The target is flavodoxin from Spirochaeta thermophila: MSTLIVYYSHTGTTHEIVEILRSNLSCDIERISLRHPLPPRGWRLYLLGGYQSIFRRRPPLNPLGKDPSLYDTVILGFPVWAGHLPSPMRSLLSSGTIHHRRCAIFCSYAGNPGKALEEGVRLLEHHENRVVSIAGFREEMPSEDREQAILSWAETFR

The starting design is a 63-residue minibinder: HEEELEEVAEQAEELKEIIKKHLKEGKEKFGDDEEAMQEVMKQFKDAIKIFIKEVEEVLEEMQ

Folding the sequences together gives this model.
């Protein structure tokens, strides 16, 4: 069974989760990126990134290098911005690029994941995907506990 | 240090202008939806907190 992880990571926290997942899964990796990048950090990132998430913007992405239709399972990962699905992931999931796949979805969040996972599931199901697993990984969790939670989650959908 | 203070002032003006723009756009898109507007206002508050922290770092550098 072939697996692709497609994810967005701005400050690296989602990327860290992906590295833990791929250490225990045989999978390929696709890190998505915006054609017009958001600021790397600081108040500008919070204001602009949060705005795009709250206003449900769909900024253009750079083309994907891997074709999700070639994989049996697609795992989607992203950070939560302002309690919503972040704009890069909204662009991907709204595009229909991922369709008719067995999917799992996860997020990295501080405080409360809000509506982000629910929005992601809705967009995936709109494009005829079957969402078989959902997880949120809280950034404040101690590193060893968080890694164990990620590994335990990976086992539930192997 | 004079240049660093001028940059802080420019950033404060930029922050103000972005907030004004986003507030206007939020009212147009969400209208009287109080929950949505609270999300917008929380976003301004969080960005301002980060800006204040960045200003504090500049001031520490100047001592």
């Amino acid at each position: 069974m072939s697996t692709l992880i497609v994810y967005y990571s701005h400050t690296g926290t989602t990327h860290e989760i992906v590295e833990i997942l791929r250490s225990n899964l045989s999978c390929d990796i696709e890190r998505i990126s915006l054609r017009h990048p958001l600021p790397p950090r600081g108040w500008r990132l919070y204001l602009l990134g949060g705005y795009q998430s709250i206003f449900r913007r769909r900024p253009p992405l750079n083309p994907l290098g891997k074709d999700p239709s070639l994989y049996d399972t697609v795992i989607l990962g992203f950070p939560v911005w302002a309690g919503h699905l972040p704009s890069p992931m909204r662009s991907l999931l709204s595009s229909g690029t991922i369709h008719h796949r067995r999917c799992a979805i996860f997020c990295s969040y501080a405080g409360n994941p809000g509506k982000a996972l629910e929005e992601g599931v809705r967009l995936l199901e709109h494009h005829e995907n079957r969402v078989v697993s959902i997880a949120g990984f809280r950034e404040e969790m101690p590193s060893e506990d968080r890694e164990q939670a990620i590994l335990s989650w990976a086992e539930t959908f192997r | 240090h004079e240049e660093e203070l001028e940059e802080v002032a420019e950033q404060a003006e930029e922050l103000k202008e972005i907030i004004k723009k986003h507030l206007k756009e939020g009212k147009e898109k969400f209208g009287d939806d109080e929950e949505a507007m609270q999300e917008v206002m929380k976003q301004f508050k969080d960005a301002i907190k980060i800006f204040i922290k960045e200003v504090e770092e500049v001031l520490e550098e100047m001592q």

The site is largely helical. It presents the target's Trp43, Tyr46, Leu47, Leu48, Gly50, Tyr51, Ile54 and Phe55, along with charged Arg44 and Lys115 and loop residues including Gly42, Ala82 and His84. The binder meets it with two helices. Every structure and binding effect here is computed rather than measured. Each mutant is built on the current lead, the best design so far, and compared with it.

## Position 19

The binder's Ile19, on helix 1, only grazes the target's Leu47. Is I19Q an upgrade? No, it is a predicted downgrade. Gln19 makes no lasting target contact, although the binder's Gln43 and Asp46 gain contacts with the target's Tyr46. The contacts do not readily explain the loss.

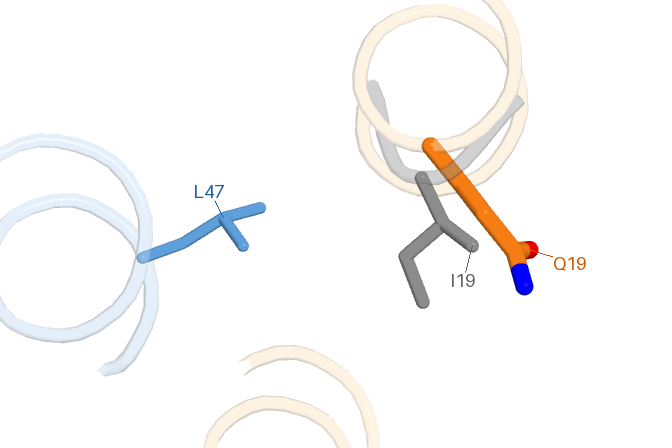
I19Q near the target's Leu47, with the old side chain in gray, the new one in orange and the target in blue. Each close-up shows one of several predicted models, with close polar atoms joined by dashes; the text counts only contacts that most of the models share.

## Position 11

The binder's Gln11 rests against the target's Trp43 and hydrogen-bonds to it. Is this binder improved by Q11N? It appears not; predicted binding hardly changes. The shorter Asn11 leaves Trp43 and hydrogen-bonds to the target's Arg44, so one polar contact may compensate for another. We keep Gln11.

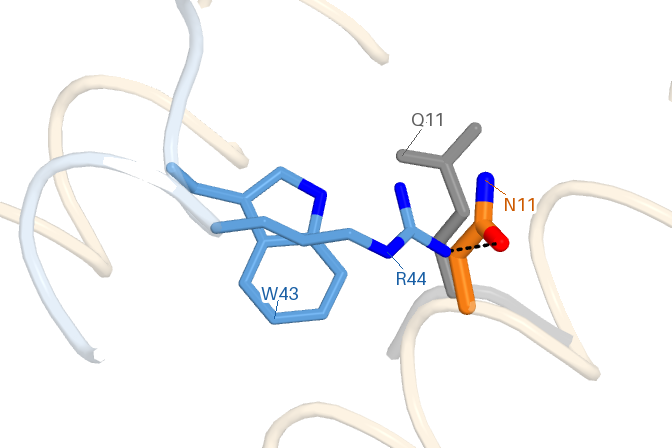
Q11N beside the target's Trp43 and Arg44.

## Position 39

On helix 2, the binder's Glu39 touches the target's Ile54 and His84, hydrogen-bonding to the latter. Does E39N reduce affinity? No, predicted affinity seems steady. Asn39 still touches Ile54 and now hydrogen-bonds to the backbone of the target's Ala82. This looks like another even exchange, and Glu39 stays.

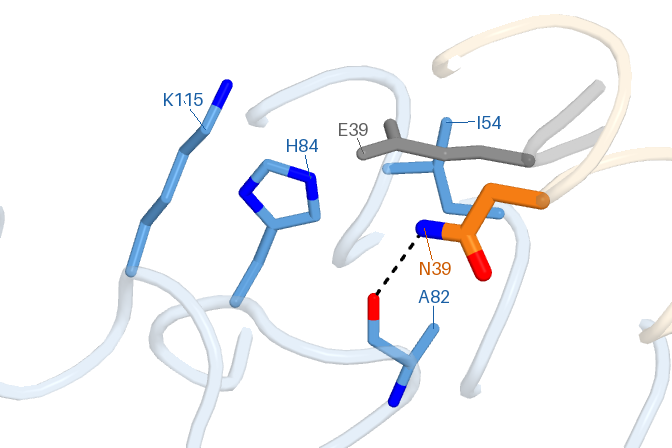
E39N among the target's Ile54, Ala82, His84 and Lys115.

## Positions 14, 25 and 43

The binder's Glu14 lies against the target's Trp43 and forms a salt bridge with Arg44. Its Glu25 hydrogen-bonds to the target's Tyr51, while its Gln43 bonds to the target's Tyr46 backbone and covers Gly50 and Ile54. How does E14H+E25D+Q43D change affinity? It probably lowers it greatly, as the prediction finds no reliable binding arrangement. Lost charge pairing and shorter reach could both contribute, but we cannot separate the mutations.

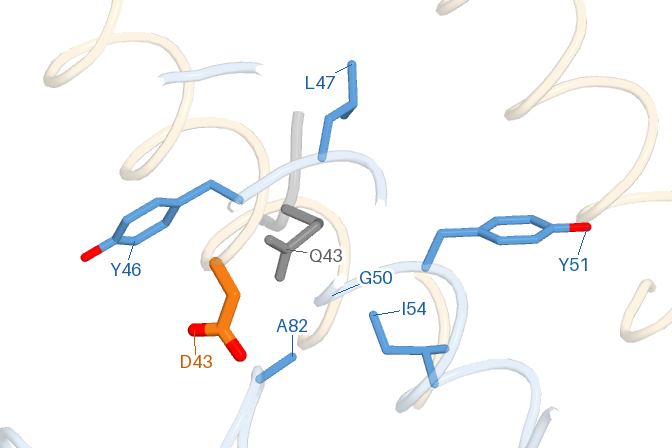
Q43D, with the mutant overlaid on the earlier design's pose, near the target's Tyr46, Gly50 and Ile54.

## Positions 29, 43 and 44

The binder's Lys29 touches the target's Phe55, its Gln43 spans the Tyr46 backbone, Gly50 and Ile54, and its Phe44 meets Leu47. Does K29P+Q43T+F44M leave binding unchanged? No, predicted binding falls sharply. Pro29 still reaches Phe55, but Thr43 and Met44 only skim the target, and the binder's Phe30 loses the target's Ile54. Looser packing may be responsible, as may proline's tendency to disrupt helices.

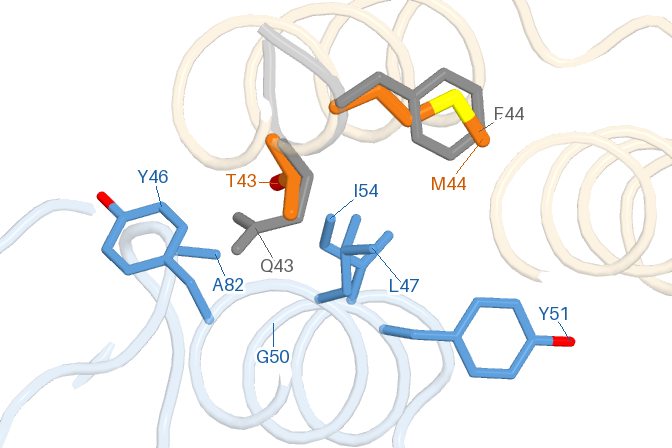
Q43T+F44M near the target's Tyr46, Leu47, Gly50 and Ile54.

## Positions 14, 18 and 50

The binder's Glu14 pairs with the target's Arg44, its Ile18 contacts Trp43 and Leu47, and its Ile50 fits against Gly42, Trp43 and Tyr46. Is E14P+I18E+I50V an upgrade? No, it is a large predicted downgrade, with no dependable model of the complex. A proline within a helix, a charge against a hydrophobic surface and a smaller packing group are all plausible culprits.

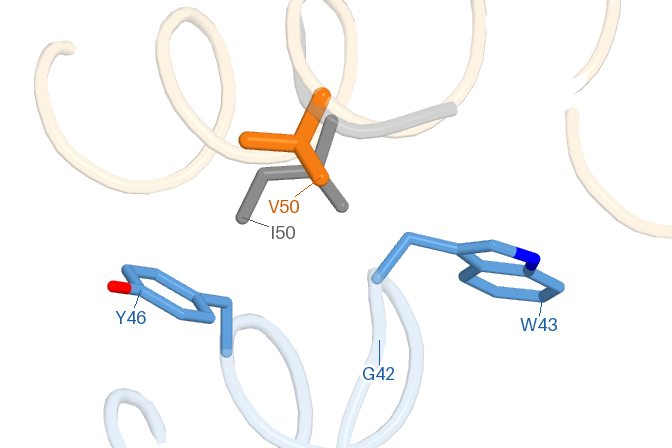
I50V, with the mutant overlaid on the earlier design's pose, beside the target's Gly42, Trp43 and Tyr46.

## An aromatic at 39

Recall that the binder's Glu39 touches the target's Ile54 and hydrogen-bonds to His84. Is this binder improved by E39Y? It appears not; predicted binding worsens. Tyr39 keeps only the Ile54 contact. Asparagine finds a replacement hydrogen bond here and tyrosine does not, which suggests that a well-placed polar group matters more than bulk.

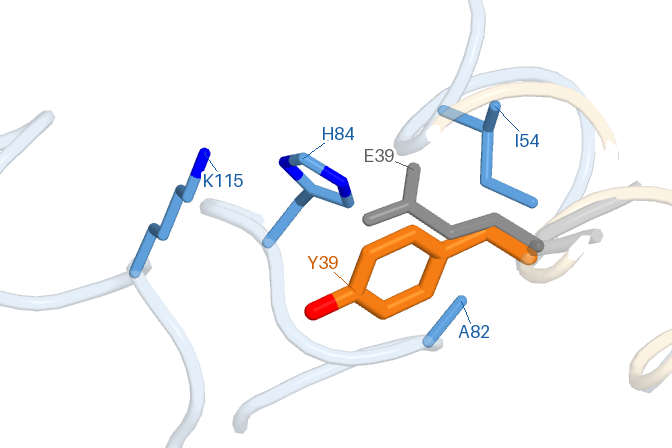
E39Y among the target's Ile54, Ala82, His84 and Lys115.

## Position 51

The binder's Phe51 sits against the target's Trp43. Does F51Y reduce affinity? Yes, predicted affinity seems to decrease. Tyr51 meets the same tryptophan, so the contacts offer no explanation. Perhaps the added hydroxyl is partly buried without a hydrogen-bond partner.

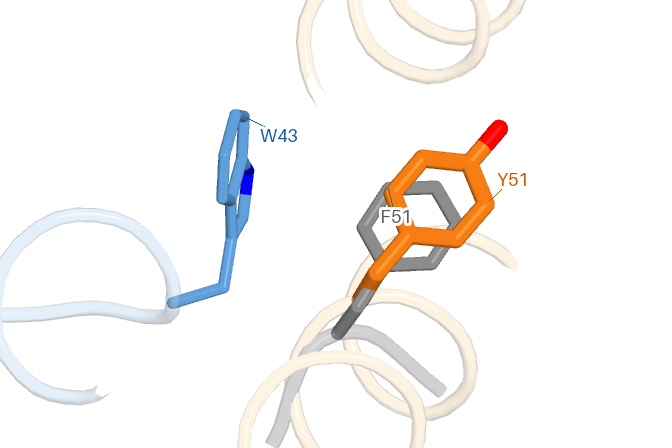
F51Y against the target's Trp43.

## Positions 19, 22 and 43

The binder's Ile19 brushes the target's Leu47, its His22 contacts Leu47 and Tyr51, and its Gln43 bonds to the Tyr46 backbone while covering Gly50 and Ile54. How does I19Q+H22F+Q43N change affinity? It is predicted to raise it, and this mutant becomes the current lead.

Phe22 keeps the histidine's partners and adds the target's Leu48, a natural setting for a nonpolar ring. Asn43 hydrogen-bonds to the target's Leu47 backbone and packs against Leu47, Gly50 and Ile54. Gln19 again has no lasting contact. Since I19Q alone fares worse, the gain probably comes from H22F, Q43N or both, but all three are carried forward.

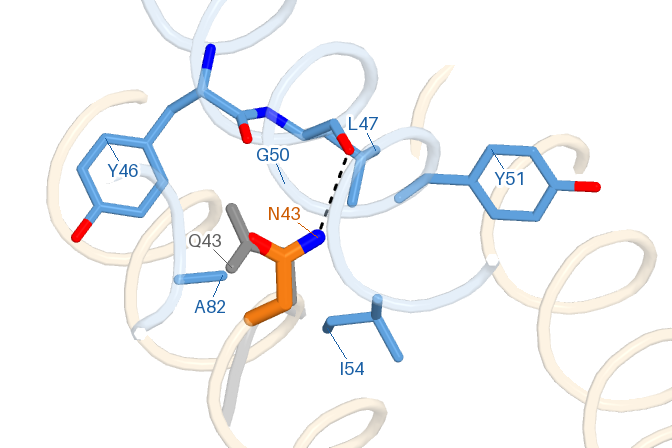
Q43N beside the target's Tyr46, Leu47, Gly50 and Ile54.

## An aromatic at 11

The binder's Gln11 still touches and hydrogen-bonds to the target's Trp43. Does Q11Y leave binding unchanged? No, computed binding goes down a long way. Tyr11 lies against the target's Trp43 and Arg44 but hydrogen-bonds to neither. Both glutamine and asparagine make such a bond, so this position seems to prefer a modest polar side chain.

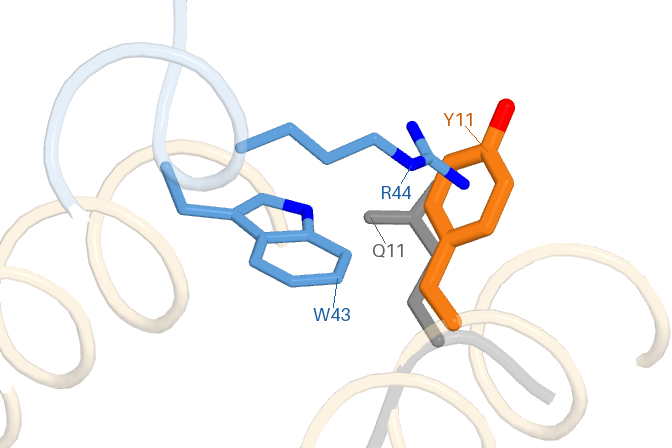
Q11Y beside the target's Trp43 and Arg44.

## Positions 18, 39 and 40

The binder's Ile18 contacts the target's Trp43 and Leu47, and its Val40 touches Phe55. Its Glu39 meets Ile54 and His84 and, in this lead, forms a salt bridge with Lys115. Is I18R+E39R+V40A an upgrade? No, it is a steep predicted downgrade, and the binder's placement becomes uncertain. Charge in a hydrophobic patch, repulsion from Lys115 and lost packing could each play a part.

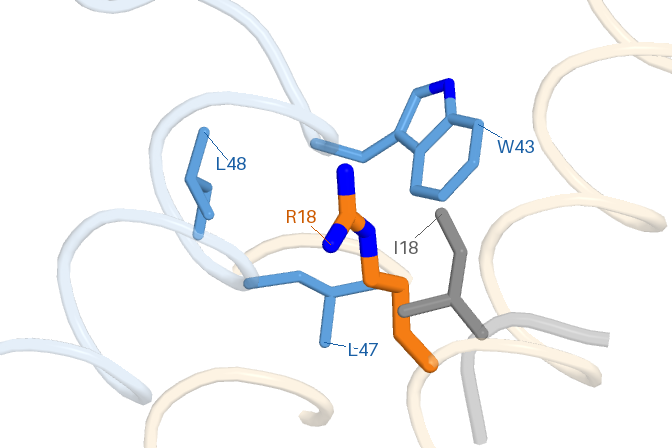
I18R near the target's Trp43, Leu47 and Leu48.

## Position 30

The binder's Phe30 rests on the target's Ile54 and Phe55. Is this binder improved by F30W? It appears not; modelled binding weakens. Trp30 keeps Phe55 but loses Ile54, and a new hydrogen bond from the binder's Lys29 to the Phe55 backbone does not compensate. The larger ring probably fits this spot less well.

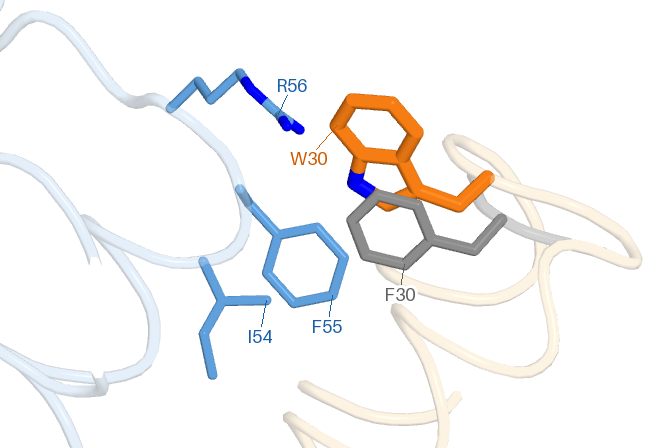
F30W near the target's Ile54, Phe55 and Arg56.

## Position 18

The binder's Ile18 lies against the target's Trp43 and Leu47. Does I18L reduce affinity? No, predicted affinity seems to increase, and Leu18 joins the current lead. It touches the same residues, while the binder's Gln11 gains contact with the target's Arg44. The contacts say little about why. Leucine may fit more comfortably, and it generally favors helices more than isoleucine does.

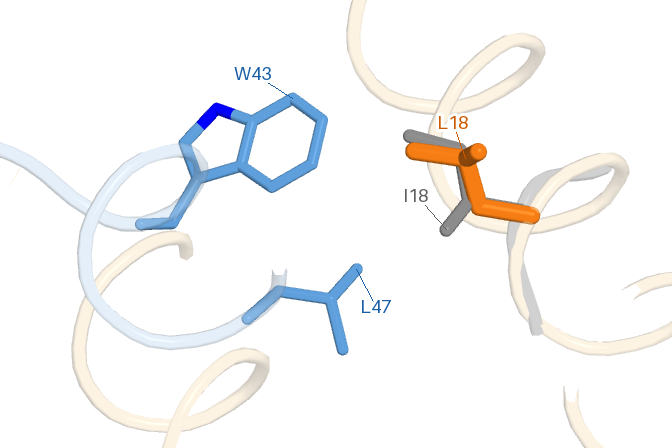
I18L against the target's Trp43 and Leu47.

## Position 17

The binder's Glu17 has no persistent contact with the target. How does E17S change affinity? It probably leaves it about the same in the prediction. Ser17 also stays clear of the target, so there is presumably little to gain or lose. We keep Glu17.

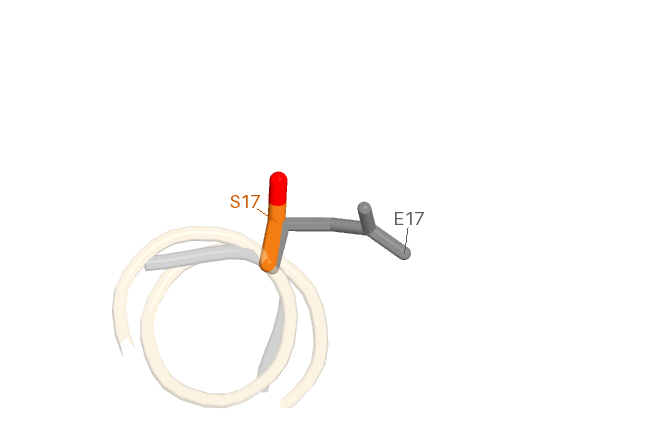
E17S, with no target residue close enough to draw.

## Positions 30, 43 and 46

The binder's Phe30 contacts the target's Ile54 and Phe55, and its Asn43 bonds to the Leu47 backbone while touching Gly50 and Ile54. Its Asp46 touches and hydrogen-bonds to the target's Tyr46. Does F30W+N43T+D46G leave binding unchanged? No, predicted binding drops heavily.

Trp30 and Thr43 both miss the target's Ile54, Thr43 lacks the backbone hydrogen bond, and Gly46 scarcely reaches Tyr46. The binder's Lys29 also loses the target's Phe55. F30W is unfavorable alone, but this mutant cannot tell us each mutation's share.

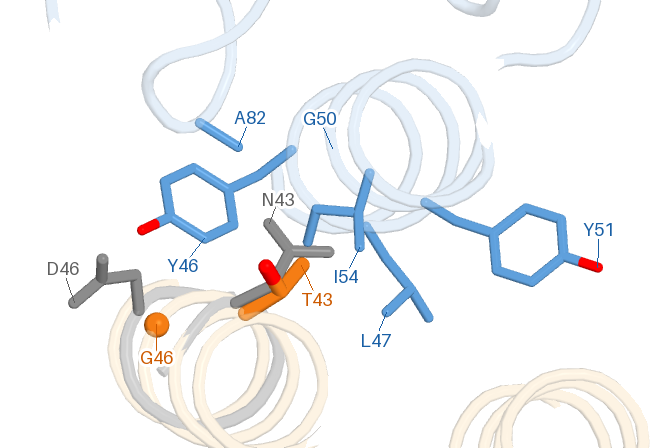
N43T+D46G near the target's Tyr46, Leu47, Gly50 and Ile54.

## Position 46

Now take the binder's Asp46 alone, with its packing and hydrogen bond to the target's Tyr46. Is D46G an upgrade? Yes, a predicted upgrade, and it becomes the current lead. Gly46 makes only glancing contact with Tyr46, so the contacts do not explain the gain. Perhaps holding a carboxylate against the ring costs more than its hydrogen bond repays. The previous mutant's loss therefore probably traces to F30W and N43T.

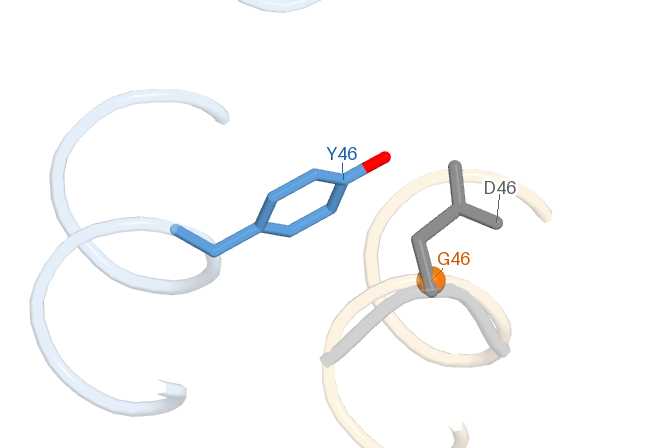
D46G beside the target's Tyr46.

## Arginine at 43

The binder's Asn43 hydrogen-bonds to the target's Leu47 backbone and covers Gly50 and Ile54. Is this binder improved by N43R? It appears not; predicted binding declines. Arg43 bonds to the target's Tyr46 backbone instead and touches Tyr46, Gly50, Ile54 and Ala82, while the binder's Glu39 loses its packing against the target's His84. A long, charged side chain may crowd this space despite its wider reach.

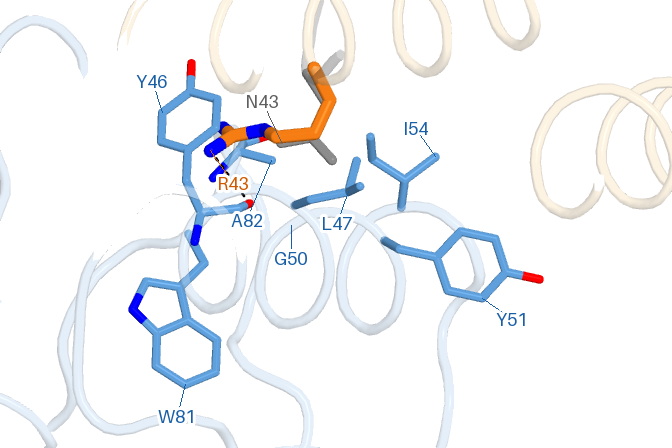
N43R among the target's Tyr46, Leu47, Gly50, Ile54 and Ala82.

## Lysine at 43

We start again from the binder's Asn43 and its bond to the target's Leu47 backbone. Does N43K reduce affinity? Yes, predicted affinity seems to decrease greatly. Lys43 touches the same target residues as arginine and similarly costs the binder's Glu39 its packing against His84, but it makes no backbone hydrogen bond. A partly buried charge without that partner could explain the larger loss.

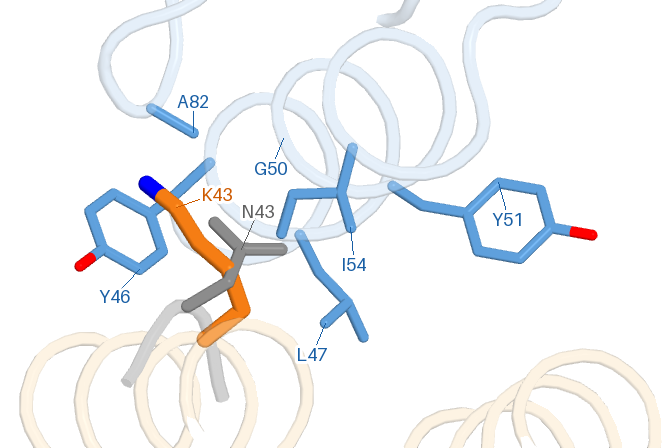
N43K among the target's Tyr46, Leu47, Gly50, Ile54 and Ala82.

## Position 50

The binder's Ile50 fits against the target's Gly42, Trp43 and Tyr46. How does I50S change affinity? It probably lowers it, according to the prediction. Ser50 touches Trp43 and hydrogen-bonds to its backbone but loses Gly42 and Tyr46. The new bond apparently cannot replace the hydrophobic bulk.

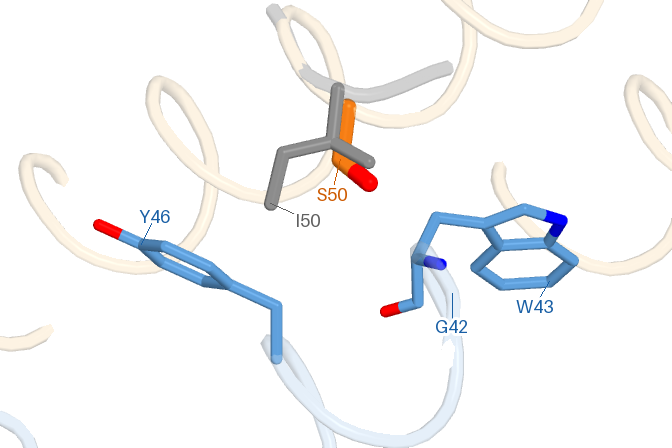
I50S beside the target's Gly42, Trp43 and Tyr46.

## What this target wants

The best design carries I18L+I19Q+H22F+Q43N+D46G. It is predicted to bind far better than the starting design, with a confidently modelled interface.

Its sequence is: HEEELEEVAEQAEELKELQKKFLKEGKEKFGDDEEAMQEVMKNFKGAIKIFIKEVEEVLEEMQ

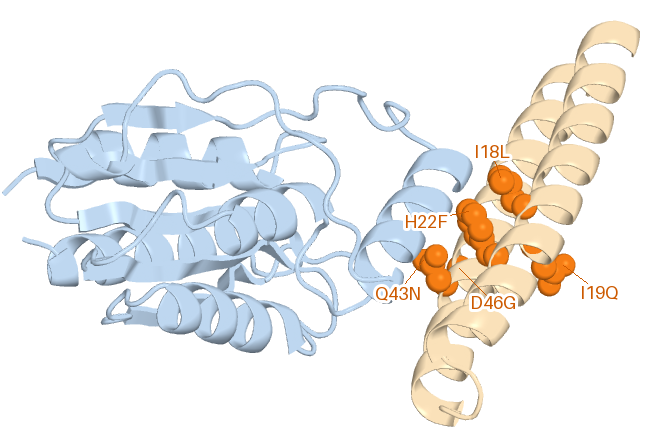
The final complex, with the target in pale blue, the binder in pale orange and the side chains that differ from the start as orange spheres.

The predictions favor close nonpolar packing around the target's Trp43 and Leu47, supplied by the binder's Leu15, Leu18, Phe22, Phe44, Ala47, Ile50 and Phe51. Further along, the binder's Phe30 covers the target's Ile54 and Phe55. Shape matters: leucine is preferred to isoleucine at binder position 18, isoleucine to serine at 50, and phenylalanine to tryptophan at 30 or tyrosine at 51.

They also favor well-placed polar groups. Binder position 43 suits a compact, neutral amide that reaches the target's backbone, although Asn43 arrives together with Phe22 and their separate benefits are unknown. Position 11 accepts glutamine or asparagine, and 39 accepts glutamate or asparagine. The binder's Glu14 and Glu25 keep their links to the target's Arg44 and Tyr51, though neither is tested alone. Position 46 does better with glycine than aspartate.

The predictions argue against tyrosine at binder positions 11 and 39 and long positive side chains at 43. Helix prolines, charges at 18 and threonine at 43 also look risky, but the evidence there comes only from combined mutants.